# A nanobody interface with CowN

The starting design is a nanobody (VHH) that sits on a largely helical patch of CowN, the N(2)-fixation sustaining protein from Cyanophyceae. All structures and binding effects described here are computed, and none is measured.

Target sequence: MSQQNINRYISFEGTDCEEKSCRIIDYIKQYIENPPHPSRWSNYFRDKLESSLALGQDELFVVCSQMNNVRSLFREYKNTEALNLLEQVEEDCC

Starting design: EVQLVESGGGTVQPGGSLRLSCEVSGTIISRYISGWDRQAPGKQRELVATISTNGSTEYADSVKGRFAISRDKDKNTVYLEMNNLKPEDTAVYYCDVLFDPSLFSEGEISWGQGTQVTVSS

Predicted complex (target, then binder):
Amino acid sequence: MSQQNINRYISFEGTDCEEKSCRIIDYIKQYIENPPHPSRWSNYFRDKLESSLALGQDELFVVCSQMNNVRSLFREYKNTEALNLLEQVEEDCC
Amino acid sequence: EVQLVESGGGTVQPGGSLRLSCEVSGTIISRYISGWDRQAPGKQRELVATISTNGSTEYADSVKGRFAISRDKDKNTVYLEMNNLKPEDTAVYYCDVLFDPSLFSEGEISWGQGTQVTVSS
């Protein structure tokens, strides 16, 4: 197994920060596109997410730099699955 | 110190219109996401309209097509135009601003004192 494959394997199962952060971004996008009710946080991310990605910031950077705001969004929509995932990313990846 | 003062509430008949105003002092409103919440007696507060720094708007389903949020940066004021009012719109209406989180470590919401809107036949 090449060193590159070993590094991907190690990150794939235990603390795959890139995959987890992408899943968090997917949750945010769902709330931007189809908010169940109006939210200052979904409206904030509607503006902010596009500009952050346009600046070349990757998903993990966006999630870590916006952690409390993402938490507020997920709490407002009561998404416990997303909140649990966010906590994993905060603990392991930020 | 940021202060928000709501005005323009009152009593109207069903089908009537009101325009609420929220004057903001102590800061520049263009840096904030603004919104209007309402709270009827015995109900939880609900966000009815919000406007982002770029002008994007969101509305509660119950007010879509009847309410319009806007702001005037020169007057540092946020507005809520309310048309075709219904008895279920009766509530205290609160203006709010959410500070841009990129300027602070996390977003904080400031609230006004509220203005009463009563829709009665």

Numbering runs sequentially along each chain, not by an antibody scheme, and residues are the binder's unless marked as the target's. Asp37 and Asp96 form salt bridges with target Arg40, which is flanked by Ile33, Leu47, Leu98, Ile109 and Trp111. CDR2 lies along target Asn43, Arg46 and Asp47, while CDR3 reaches target Trp41, Tyr44 and Asn69.

## Contacts across the three loops

The first design combines Glu58 to Gln in CDR2 with Glu106 to Asp in CDR3. Glu58 pairs with target Arg46 and hydrogen-bonds to target Ser39 and Ser42, while Glu106 only grazes target Asn68. Predicted affinity increases, and both edits are kept. Gln58 retains the hydrogen bonds without the salt bridge, and Asp106 hydrogen-bonds to target Asn68. The shorter acid may fit better there, but either edit could account for the gain.

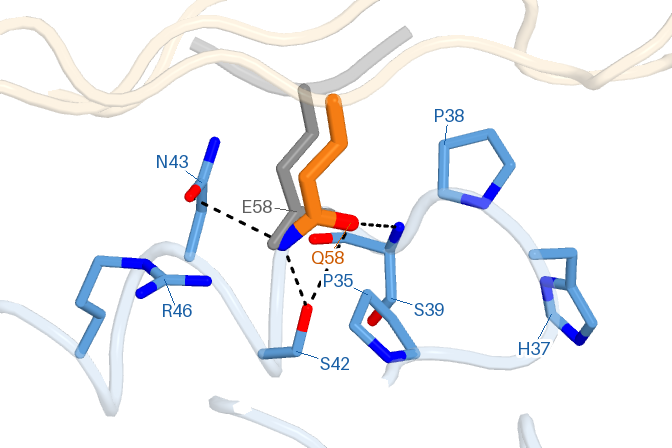
Glu58 to Gln, with the old side chain gray, the new one orange, and target residues including Ser39, Ser42 and Arg46 blue. Here and below, any dashes link polar atoms that lie close in one sampled model; a bond that most other predictions lack is treated as absent in the text.

Ile33 to Val shortens a CDR1 side chain resting on target Arg40 and Tyr44. The modelled interaction gets stronger, and the edit is carried forward. Val33 keeps both contacts and adds target Asn43, while Leu98 and Asp100 now meet target Tyr44. Removing a methyl group probably lets the surfaces settle closer.

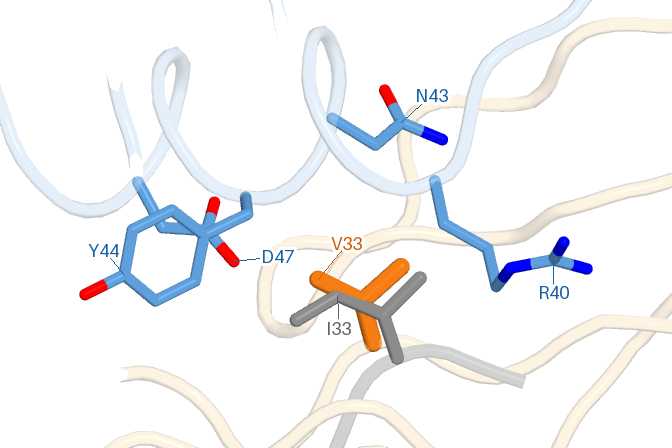
Ile33 to Val, with target Arg40, Asn43, Tyr44 and Asp47.

## CDR2 along the target helix and loop

Ser52 to Asp puts an acid where serine lies against target Asn43. The design scores far below the best design so far, and no reliable binding pose emerges. A larger, negative side chain may be hard to accommodate near target Asp47.

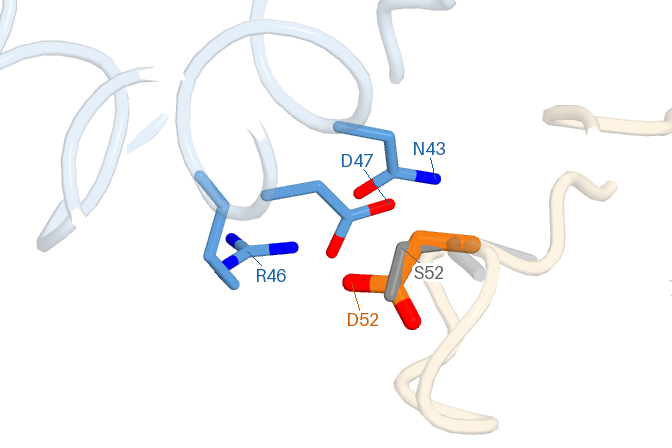
Ser52 to Asp, with target Asn43, Arg46 and Asp47.

Tyr59 to Val replaces a residue that just brushes target Pro38. Predicted affinity decreases, so tyrosine stays. Valine makes the same marginal contact; elsewhere, Ala60 meets target Pro38 and Arg31 loses a hydrogen bond to target Ser51. The contacts at position 59 do not explain the decline.

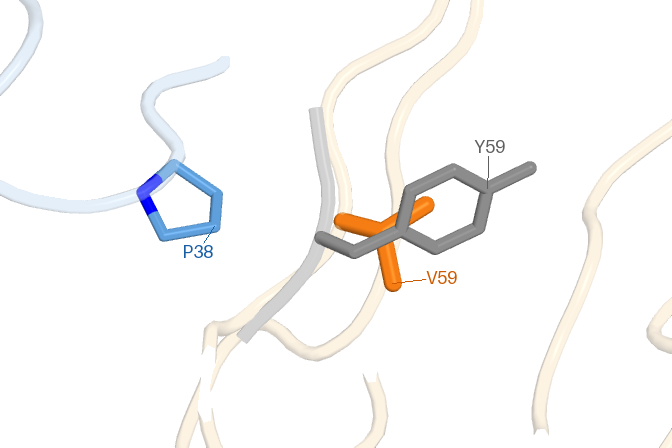
Tyr59 to Val, with target Pro38.

The next design pairs Ser52 to Tyr with Thr53 to Tyr. Ser52 touches target Asn43, and Thr53 hydrogen-bonds to target Asp47 through both backbone and side chain. The predicted effect is strongly negative, and the pair is dropped. The binder can no longer be placed with confidence, perhaps because of crowding, though this design alone cannot show which ring is responsible.

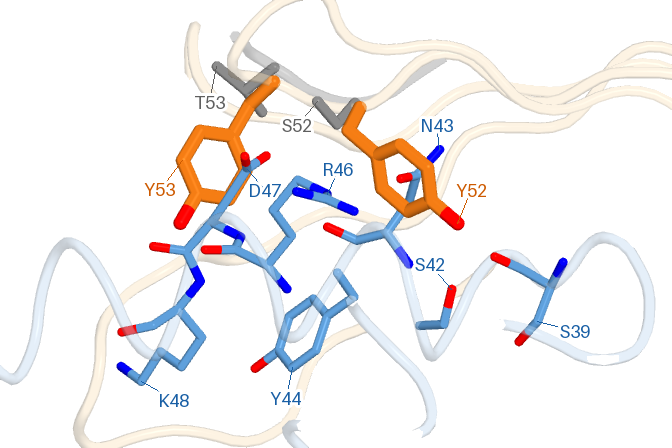
Ser52 to Tyr and Thr53 to Tyr, laid onto the earlier pose, with target residues including Asn43, Arg46 and Asp47.

## CDR1 and the base of CDR3

Arg31 to Thr removes a side chain that hydrogen-bonds to target Ser51. Predicted affinity is about the same, and arginine is retained. Thr31 has no lasting target contact, which suggests that this hydrogen bond contributes little.

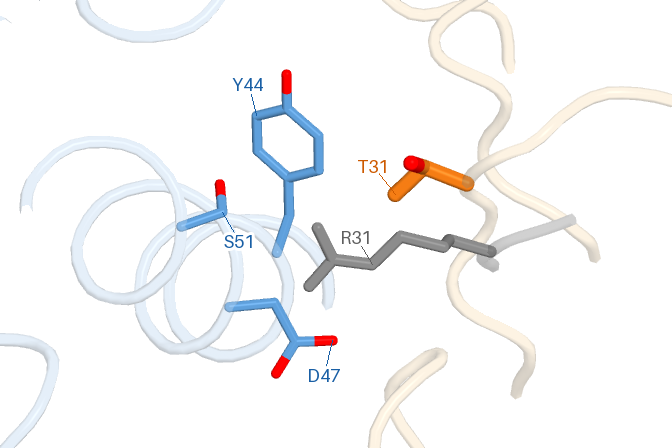
Arg31 to Thr, with target Tyr44, Asp47 and Ser51.

Leu98 to Glu introduces a charge where leucine lies against target Arg40, Trp41 and Tyr44. The edit is predicted to destabilize the complex greatly and is discarded. Glu98 makes no persistent contact, even with target Arg40, and Asp100 loses its salt bridge to target Lys48. The site appears to need nonpolar packing that a carboxylate cannot supply.

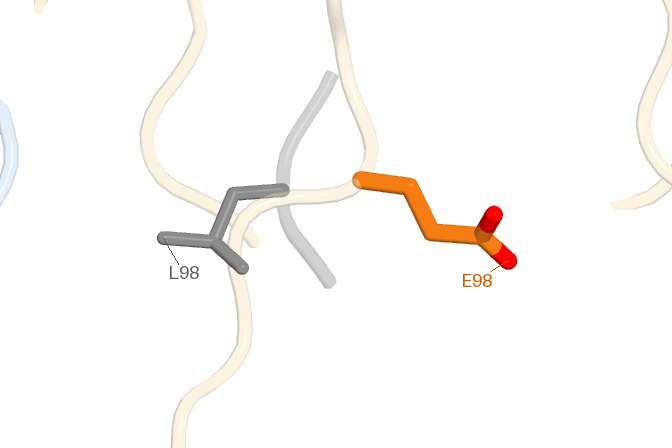
Leu98 to Glu, with the old binder laid onto the new pose and no target residue near enough to draw.

## Polar contacts of CDR2 and CDR3

Thr53 to Tyr, now made alone, alters the residue whose backbone and hydroxyl both bond to target Asp47. It scores above the best design so far and is kept. Tyr53 preserves only the backbone bond, but Asn54 now rests against target Asp47 and Thr50 gains a backbone hydrogen bond to target Asn43. The benefit may come from better seating of CDR2, and it points to Tyr52 as the likely problem in the earlier pair.

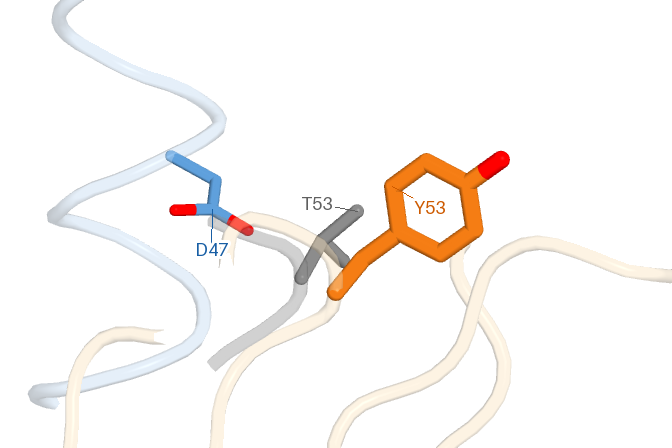
Thr53 to Tyr, with target Asp47.

Ser105 to Thr adds a methyl group to a residue whose backbone hydrogen-bonds to target Asn69. The modelled interaction is essentially unchanged, and serine stays. The bond persists, as is reasonable for a contact made by the main chain.

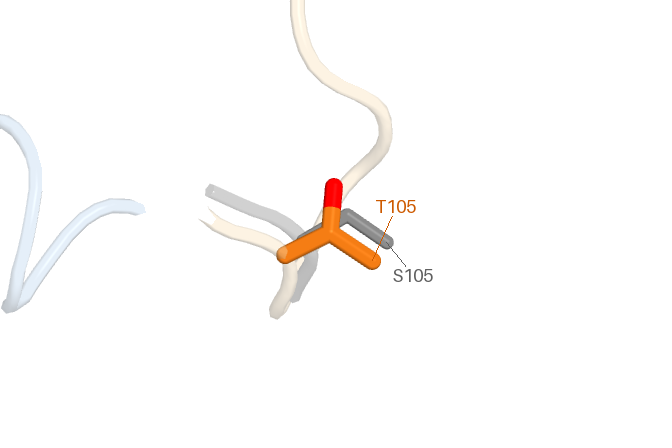
Ser105 to Thr, with no target residue near enough to draw.

Thr50 to Tyr enlarges a residue whose backbone bonds to target Asn43. Predicted affinity decreases sharply, so the edit is not kept. No dependable pose is found, plausibly because the ring lacks room against the target helix.

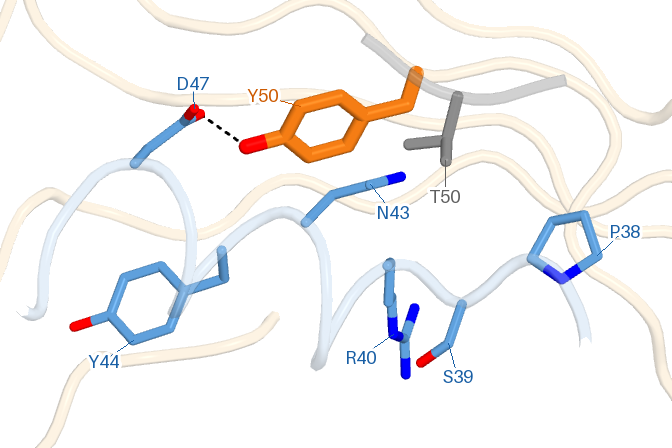
Thr50 to Tyr, with target residues including Arg40, Asn43 and Tyr44.

Asn54 to Ser comes together with Asp100 to Gln. Asn54 touches and hydrogen-bonds to target Asp47, while Asp100 forms a salt bridge with target Lys48. The predicted effect is neutral, and neither edit is adopted. Ser54 keeps the hydrogen bonds, and Gln100 trades the salt bridge for a hydrogen bond to target Tyr44. Ser56 gains a bond to target Arg46 as some CDR3 packing disappears, so gains and losses may cancel.

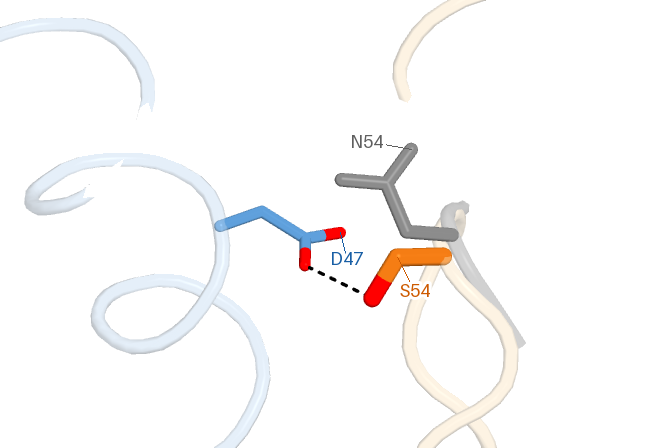
Asn54 to Ser, with target Asp47.

Another design joins Asn54 to His with Ile109 to Ser, changing the same partner of target Asp47 and a residue that skims target Arg40. The modelled interaction gets weaker, and both edits are dropped. His54 lacks the side-chain hydrogen bond, Ser109 has no stable contact, and Leu103 and Phe104 lose their packing against target Phe61 and Cys64. That packing also vanishes in the preceding neutral design, so the missing bond or the loss of isoleucine is a likelier cause, though the two cannot be separated.

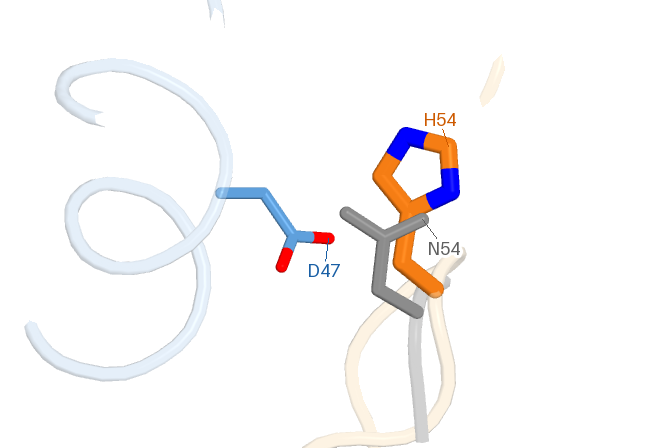
Asn54 to His, with target Asp47.

## CDR3 at the target's aromatic residues

Leu98 to Phe places a ring where leucine contacts target Arg40, Trp41 and Tyr44. The design scores below the best design so far, and leucine remains. Phe98 holds target Arg40 and Trp41 but loses target Tyr44, and the salt bridge from Asp100 to target Lys48 breaks. Taken with the glutamate result, this suggests that shape matters here as well as hydrophobicity.

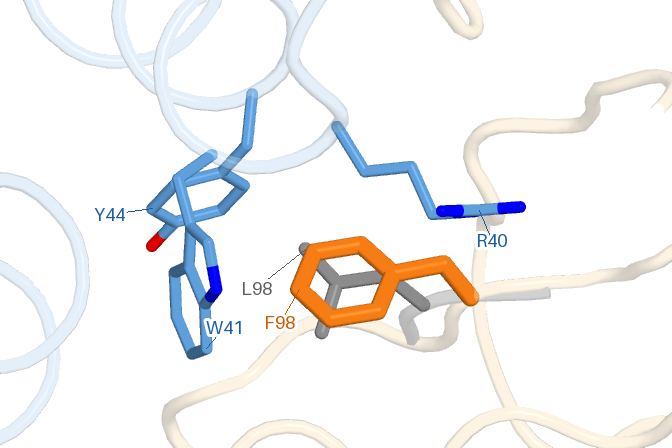
Leu98 to Phe, with target Arg40, Trp41 and Tyr44.

Pro101 to Ser replaces a residue lying against target Tyr44. Predicted affinity holds level, and proline is retained. Ser101 only brushes target Tyr44 and Asn69, but a new hydrogen bond from Asp100 to target Tyr44 may compensate.

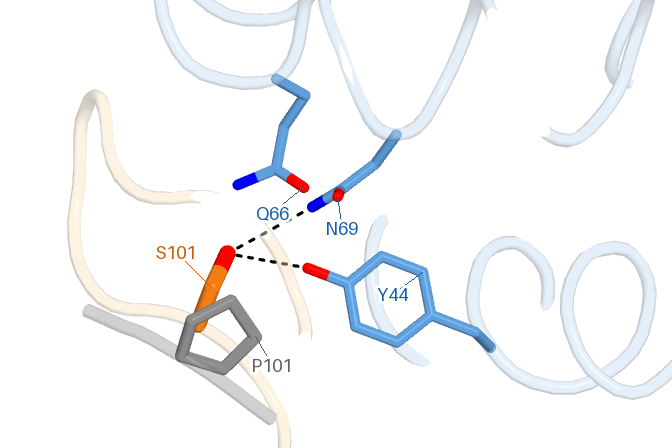
Pro101 to Ser, with target Tyr44, Gln66 and Asn69.

## CDR2 between target Asn43 and Asp47

Ser52 to Phe changes a serine that now both touches target Asn43 and hydrogen-bonds to target Asp47. The modelled interaction gets much weaker, and the edit is rejected. As in the design containing Tyr52, there is no trustworthy pose, consistent with too little space for a ring.

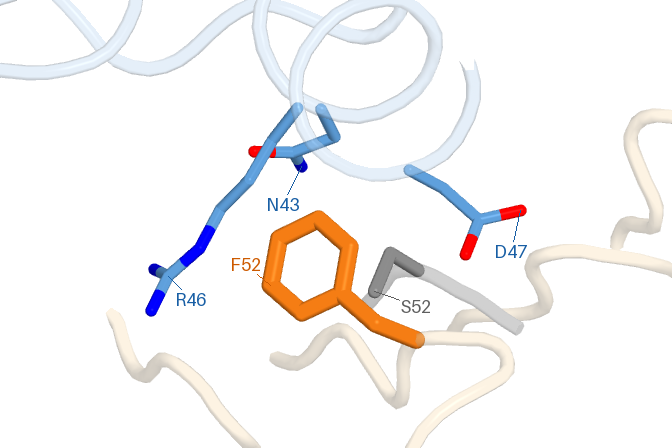
Ser52 to Phe, with target Asn43, Arg46 and Asp47.

Ser52 to Asp returns, this time with Tyr53 present and the serine bonded to target Asp47. The predicted effect is again strongly negative, and serine stays. Asp52 forms a salt bridge with target Arg46, but Tyr53 and Asn54 lose their backbone bonds to target Asp47. Repulsion between the acids probably displaces the loop, costing more than the new contacts provide.

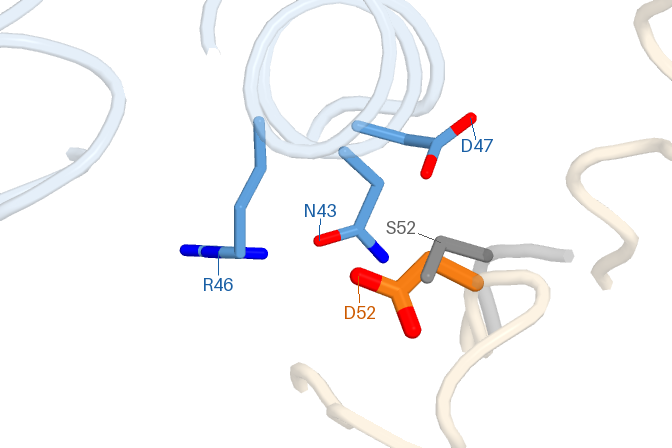
Ser52 to Asp, shown with target Asn43, Arg46 and Asp47.

## The complete interface

The best design overall carries Ile33 to Val, Thr53 to Tyr, Glu58 to Gln and Glu106 to Asp. It scores far above the starting design, and its interface is predicted with confidence.

Final design: EVQLVESGGGTVQPGGSLRLSCEVSGTIISRYVSGWDRQAPGKQRELVATISYNGSTQYADSVKGRFAISRDKDKNTVYLEMNNLKPEDTAVYYCDVLFDPSLFSDGEISWGQGTQVTVSS

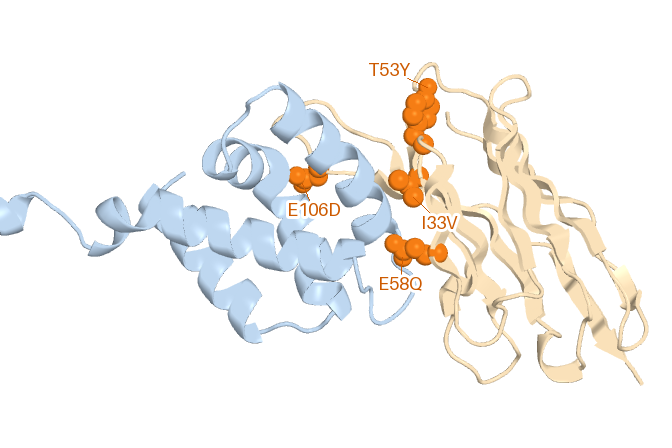
The final complex, with the target pale blue, the binder pale orange and the side chains that differ from the start as orange spheres.

The predictions favor a binder that surrounds target Arg40 with the acids Asp37 and Asp96 and with aliphatic side chains, although those acids are never varied. Valine is preferred to isoleucine at position 33, and leucine to glutamate or phenylalanine at 98, where it also covers target Trp41 and Tyr44.

Along target Asn43 and Asp47, they favor small, uncharged polar residues at 50 and 52, with the backbone at 53 and 54 bonded to target Asp47. Position 53 has room for tyrosine. Gln58 and Asp106 are favored as a pair, while positions 31, 101 and 105 tolerate the replacements tried. The edits to avoid most, on these predictions, are aromatic rings at 50 or 52 and acids at 52 or 98, even with a target arginine nearby.